Side-chain changes in a minibinder against ribosomal protein bL20

The target was large ribosomal subunit protein bL20 from Desulfovibrio desulfuricans.

Target sequence: MRVKRGLSGHRRHKKYLTAAKGFRGGRSRLYRTAREAVERSLQYAYVGRKLRKRDFRTLWILRINAGARLSGLSYSRFMHGLKLAGIELNRKVLADLAVYKKDDFAKIVDMAKAALGK

Starting binder sequence: GEEEAEAEIRAIGFQLGLELRELFKNADLDDDEDEERAIAEMDALYDRAIAQMKQVIEDYYASQ

Modelled complex:
């Protein structure tokens, strides 16, 4: 087995892509698999069921949470950060962004992170 | 190996989905206090699942 333990770069503070950023930006196959597993947990929660009105609120919460977790925030911290940043988007809108506009959602998570850092 | 680590990660995600289904099946989201409880439990379930996935990844790389 050839170990690629070059000396270049180990003296630098390597970027820690897993803990600080959740799974976003991870480069290995295993990090991609973890990201996909977090995203797919929604499917297992709702397999084969028609959604009632009450189930839509649950779905929105789960979608927002999965998106926030990929960027390293829990649902509770994300929503608190939005409140601190003065962002008043309803859960339906946030959930739609988390699924269909992932880049825009990630920017909103970054805004929440900035507000929490105060 | 790596394929076994991937399977383990996927199993963690599947189990998380089942736990989320059970959690929200019993939650009353029209009750603010119960919604707050359900969200806290959801956060805990995800915290545990993500930590488990990261541990699998760390164990794989430690074994190389």
């Amino acid at each position: 087995m050839r170990v690629k333990r070059g000396l270049s770069g180990h003296r630098r503070h390597k970027k820690y892509l897993t803990a600080a950023k959740g799974f976003r930006g991870g480069r290995s196959r295993l990090y991609r698999t973890a990201r996909e597993a977090v995203e797919r947990s929604l499917q297992y929660a709702y397999v084969g069921r028609k959604l009632r009105k009450r189930d839509f609120r649950t779905l929105w919460i789960l979608r927002i949470n999965a998106g926030a977790r990929l960027s390293g925030l829990s649902y509770s911290r994300f929503m608190h950060g939005l409140k601190l940043a003065g962002i008043e988007l309803n859960r339906k809108v946030l959930a739609d962004l988390a699924v269909y506009k992932k880049d825009d959602f990630a920017k909103i998570v970054d805004m929440a992170k900035a507000a929490l850092g105060k | 190996g790596e394929e076994e680590a991937e399977a383990e990660i996927r199993a963690i995600g599947f189990q998380l989905g089942l736990e989320l289904r059970e959690l929200f099946k019993n939650a009353d989201l029209d009750d603010d206090e119960d919604e707050e409880r359900a969200i806290a439990e959801m956060d805990a379930l995800y915290d545990r699942a993500i930590a488990q996935m990261k541990q699998v990844i760390e164990d794989y790389y430690a074994s190389q």

Every complex described here was modelled, so the structures and binding outcomes are predictions rather than measurements.

The first candidate, Gly17Ala/Lys54His, was predicted to be beneficial and became the baseline. Binder Gly17, in the first helix, had only grazed target Ser41, Tyr44 and Ala45, whereas alanine rested against Ser41 and Tyr44. In the second helix, His54 lay against target Phe23, as the lysine had. The added methyl group may have filled a gap and steadied its helix, but neither change was tested alone.

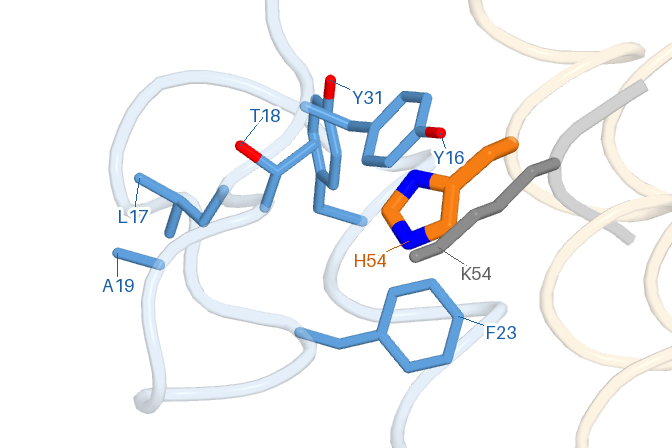
Lys54His near target Thr18 and Phe23, with the old side chain in gray, the new one in orange and target residues in blue. In every panel, a dashed line is a polar contact in that particular model; a bond that most other predictions lack is treated as absent in the text.

With Arg10Glu/Leu29Glu/Met42Glu, predicted affinity fell, and the baseline stayed. Binder Arg10 had touched target Thr33, the loop residue Leu29 had lain against target Arg57 and Thr58, and Met42 had nestled among target Ile61, Asn65 and Tyr75. The new binder could not be placed reliably. Putting charges into hydrophobic contacts was a plausible cause, although the three effects could not be separated.

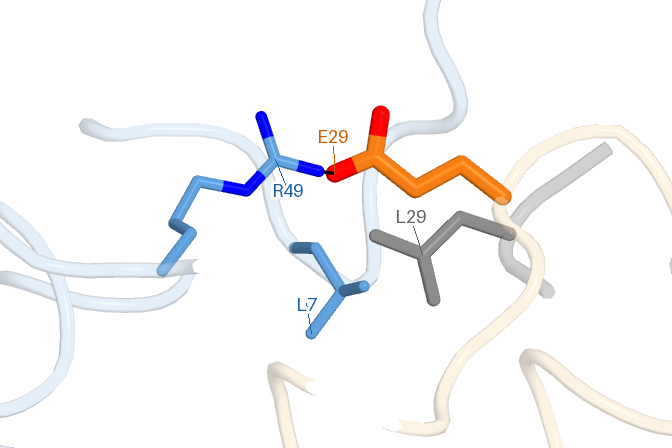
Leu29Glu, with the old binder laid onto the new pose and target Leu7 and Arg49 drawn.

Arg10Gln alone was predicted to be neutral and was not kept. Glutamine touched target Thr33 just as arginine had, suggesting that this contact did not need a positive charge. Hydrogen bonds gained elsewhere, from binder Arg21 and His54 to the target backbone, brought no net benefit.

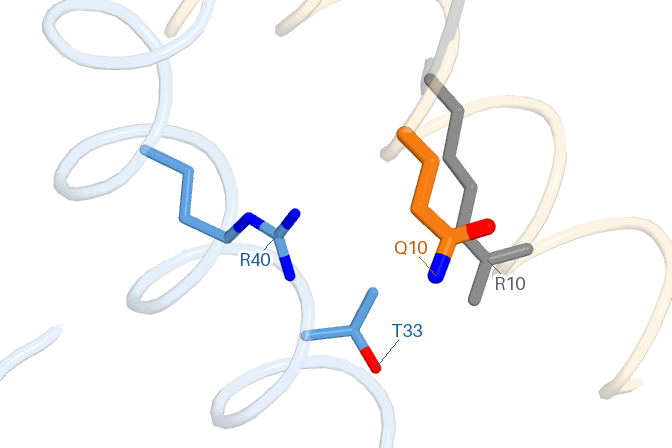
Arg10Gln with target Thr33 and Arg40.

Ile39Trp was predicted to be harmful and was dropped. Binder Ile39, in the second helix, had leaned on target Tyr75, and with tryptophan there the binding arrangement became uncertain. The large indole ring may not have fitted where a compact, branched side chain had.

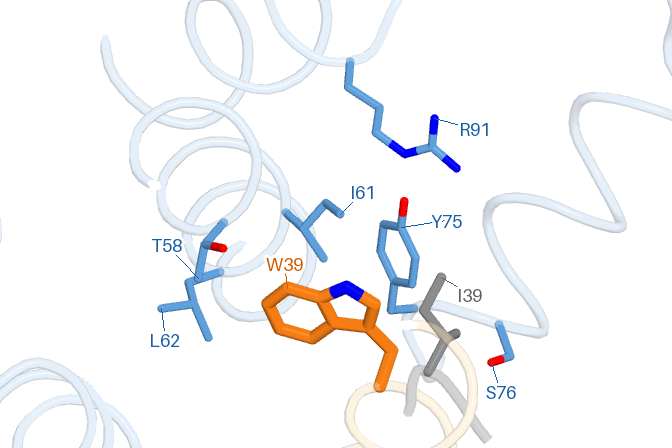
Ile39Trp with target Ile61, Tyr75, Ser76 and Arg91.

Predicted affinity rose slightly with Met53Trp, which joined the baseline. From the second helix, methionine had contacted target Phe23, Ala34 and Val38. Tryptophan kept Ala34 and Val38 and traded Phe23 for Ala37. The small nonpolar side chains of this target patch probably left room for a broad ring to cover them.

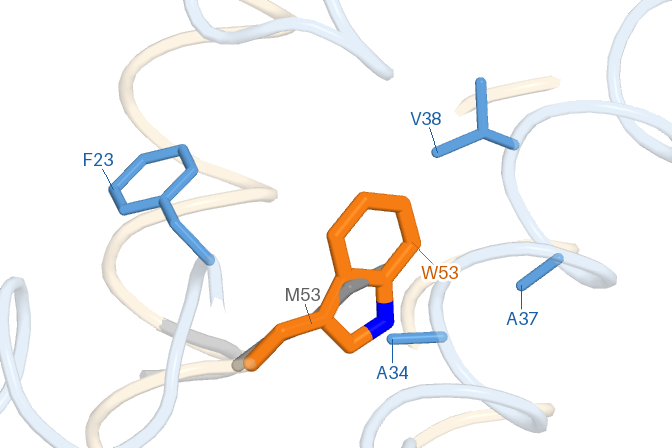
Met53Trp with target Phe23, Ala34, Ala37 and Val38.

Tyr46Asp was predicted to be advantageous and was carried forward. The binder's tyrosine, in the second helix, had hydrogen-bonded to target Ser41 and lain against Asn65 and Arg69. Aspartate instead hydrogen-bonded to Asn65 and formed a salt bridge with Arg69. Meanwhile, binder Asp43 lost its own bridge to that arginine, and binder Phe24 gained contact with target Ile61. A short acidic side chain apparently suited this polar, positively charged spot.

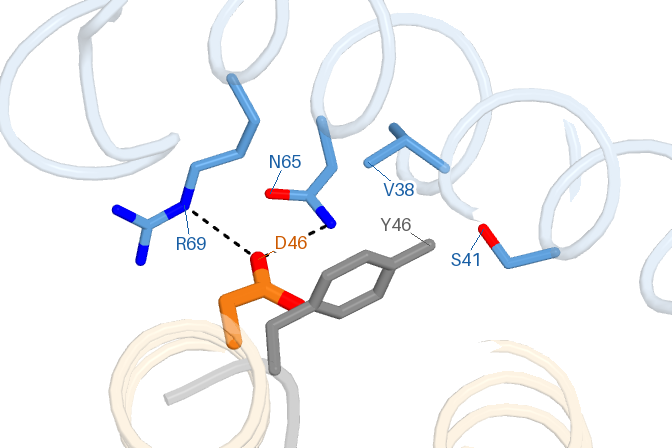
Tyr46Asp with target Ser41, Asn65 and Arg69.

Trp53Val/Tyr61Gln brought a slight decrease in predicted affinity and was set aside. Binder Val53 touched target Phe23 but gave up the tryptophan's contacts with Ala37 and Val38. Binder position 61 had no steady partner before or after. Poorer coverage of the nonpolar patch was therefore the likelier explanation, though binder Glu6 also lost its hydrogen bond to target Thr33.

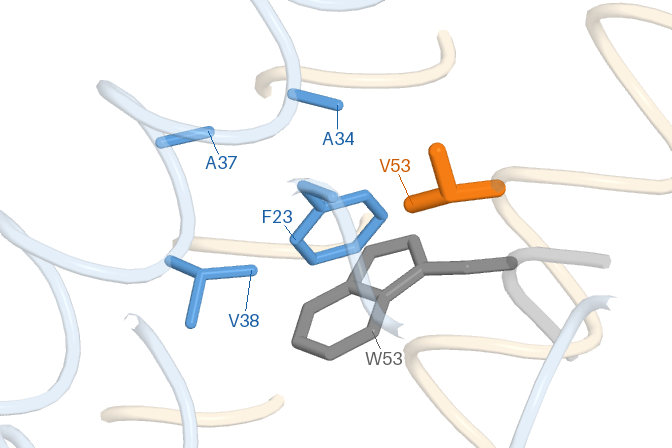
Trp53Val with target Phe23, Ala37 and Val38.

Glu6Val, in the first helix, was predicted to be harmless but offered no gain, so the baseline stood. Valine still touched target Arg29 but lost the glutamate's salt bridge to it and hydrogen bond to target Thr33. Binder Glu3 formed a new bridge to Arg29, which may have compensated.

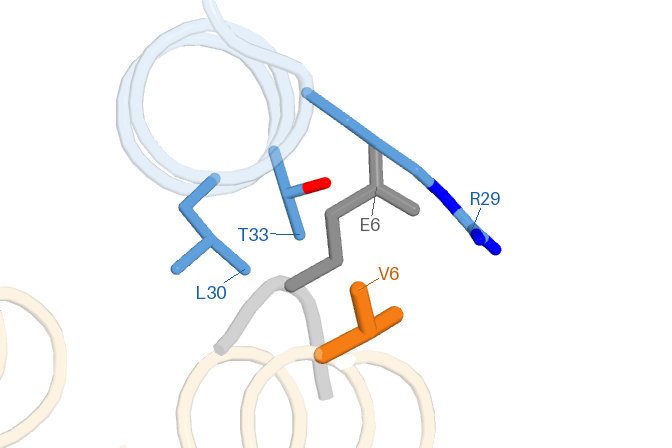
Glu6Val with target Arg29, Leu30 and Thr33.

Ala17Asn/Leu29Gln was predicted to be severely damaging and was rejected. Binder Ala17 had sat against target Ser41, while Leu29 had contacted target Arg57 and Thr58 and hydrogen-bonded to Arg57 through its backbone. No dependable model of the new complex emerged. Both changes put polar amides in place of nonpolar side chains, and either could have spoiled a close fit.

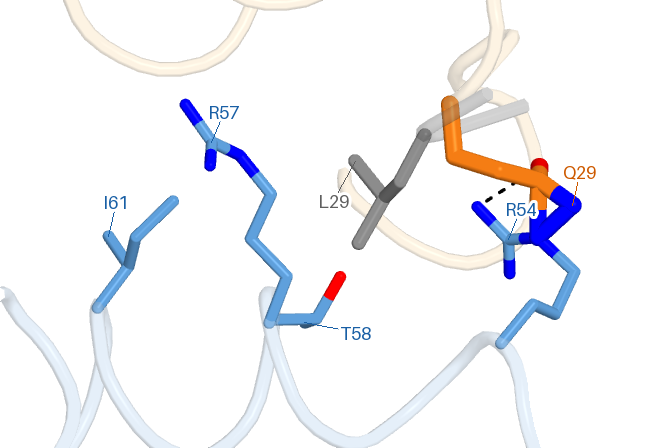
Leu29Gln with target Arg54, Arg57, Thr58 and Ile61.

With Glu2Gly/Ala17Trp/Ile39Tyr, predicted affinity fell steeply, and none of the changes was kept. Glycine removed the side chain that had formed a salt bridge with target Arg29, and bulky rings replaced the residues facing target Ser41 and Tyr75. Crowding would agree with the Ile39Trp result, but the binder's placement was too uncertain to confirm it.

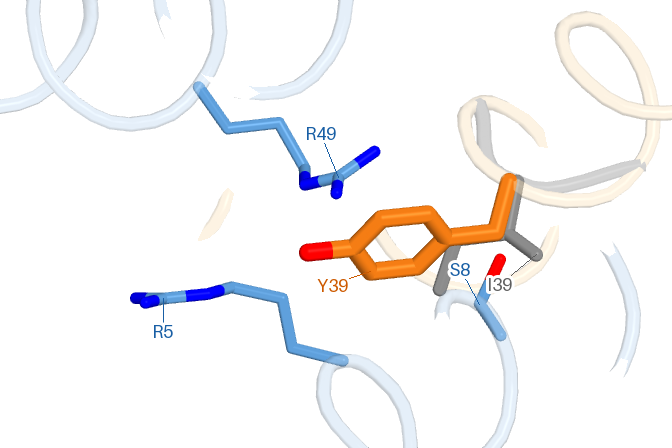
Ile39Tyr, with the old binder laid onto the new pose and target Arg5, Ser8 and Arg49 drawn.

Leu29Asp/Tyr61Trp was predicted to be strongly deleterious and was discarded. Its contacts could not be assigned with confidence. Binder Tyr61 had lacked a steady partner in the baseline, so suspicion fell on the loss of leucine against target Arg57 and Thr58. An acid might seem a natural match for arginine, but arginine also has a hydrocarbon stem against which leucine can rest.

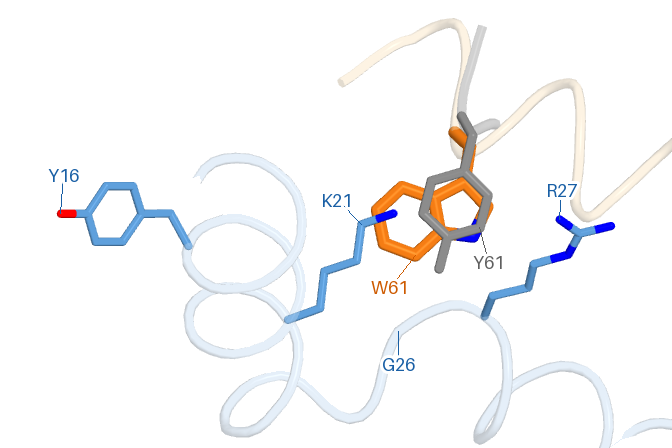
Tyr61Trp with target Tyr16, Lys21, Gly26 and Arg27.

For Ile39Met/Asp46His/Asp47Glu, predicted affinity decreased sharply, leaving the baseline in place. Binder Ile39 had touched target Tyr75, and both aspartates had formed salt bridges with target Arg69. The candidate gave no trustworthy bound structure. Histidine removed a negative charge and glutamate lengthened the neighbouring acid, which may have upset the pairing with Arg69, though the methionine could also have contributed.

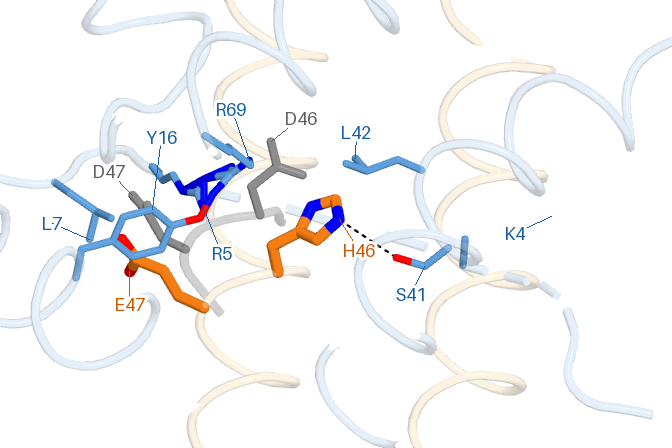
Asp46His and Asp47Glu, with target residues including Ser41, Leu42 and Arg69.

Asp46Tyr/Trp53Tyr/Tyr61Glu was predicted to be tolerated, about level with the baseline, and was not adopted. Binder Tyr46 regained its hydrogen bond to target Ser41 at the expense of the Arg69 salt bridge. Tyr53 covered target Phe23, Ala34 and Ala37, and Glu61 reached target Arg27. Since aspartate at position 46 had been favored on its own, the other changes may have offset its removal.

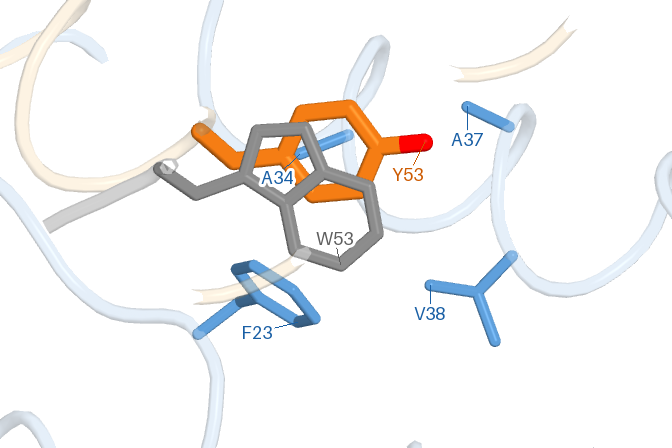
Trp53Tyr with target Phe23, Ala34, Ala37 and Val38.

Glu2Tyr/Ile9Trp/Tyr60Arg was predicted to be harmful and was not retained. All three original residues had touched target Leu30, with Ile9 also meeting target Thr33 and Ala34. The binder now shifted: Tyr2 met target Gly22, Trp9 met target Gly22, Phe23 and Gly26, and Arg60 found no lasting partner. Together the changes seemed to have disturbed the fit around Leu30.

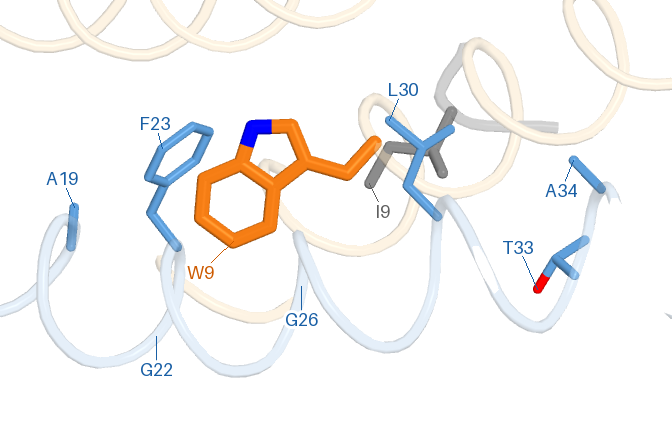
Ile9Trp with target Gly22, Phe23, Gly26, Leu30, Thr33 and Ala34.

Leu18Ala/Ala38Val/Gln52Glu was predicted to be helpful and became the baseline. None of these binder positions touched the target consistently before or after, so their own contacts did not explain the gain. Binder His54 picked up contacts with target Thr18 and Phe23, perhaps through a small adjustment of the helices.

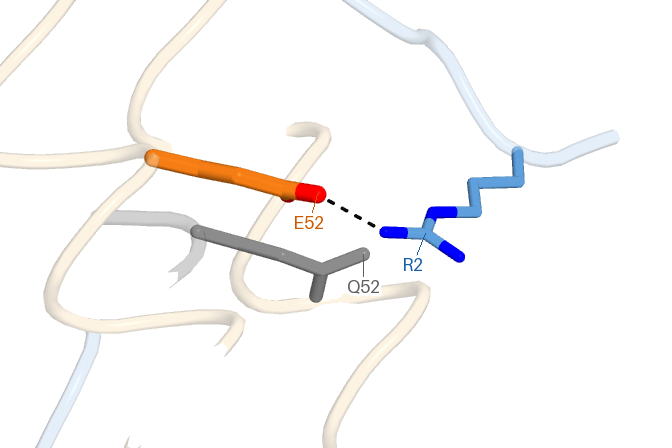
Gln52Glu with target Arg2.

That candidate was the best design overall, carrying Gly17Ala/Leu18Ala/Ala38Val/Tyr46Asp/Gln52Glu/Met53Trp/Lys54His. Its predicted binding was far better than that of the starting binder, and its interface was modelled with moderate confidence.

Final binder sequence: GEEEAEAEIRAIGFQLAAELRELFKNADLDDDEDEERVIAEMDALDDRAIAEWHQVIEDYYASQ

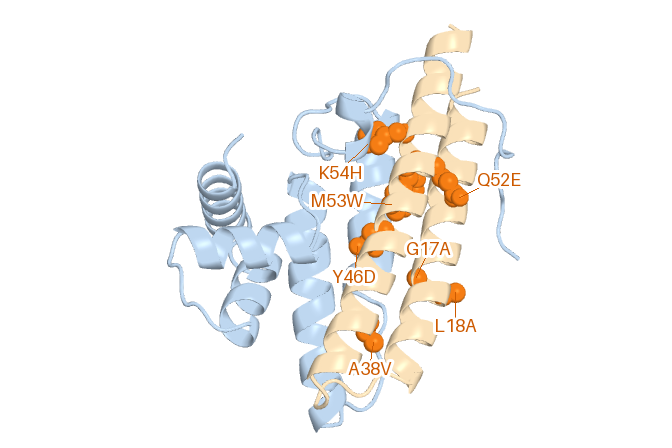
The whole final complex, with the target in pale blue, the binder in pale orange and side chains that differ from the start as orange spheres.

Against this target, the predictions favored close nonpolar packing, with acids placed beside target arginines. In the final model, binder Ile9, Ile57 and Tyr60 gathered around target Leu30, and Trp53 covered target Ala37 and Val38, where a broad aromatic ring was slightly preferred. A small alanine at binder position 17 suited the approach to target Ser41. Binder Phe24, Leu29, Ile39 and Met42 supplied hydrophobic side chains to the surface formed by target Arg57, Thr58, Ile61 and Tyr75. Among the acids, binder Asp46 and Asp47 paired with target Arg69, while Asp30 and Glu35, which were never varied, paired with target Arg57 and Arg91. Binder positions 6 and 10 each tolerated losing their charge.

The predictions argued most directly against tryptophan at binder position 39. They also disfavored candidates with polar or charged replacements for Leu29, larger residues at position 17, glutamate at 42, histidine at 46 or tryptophan at 9, although each of those warnings came from changes made in combination.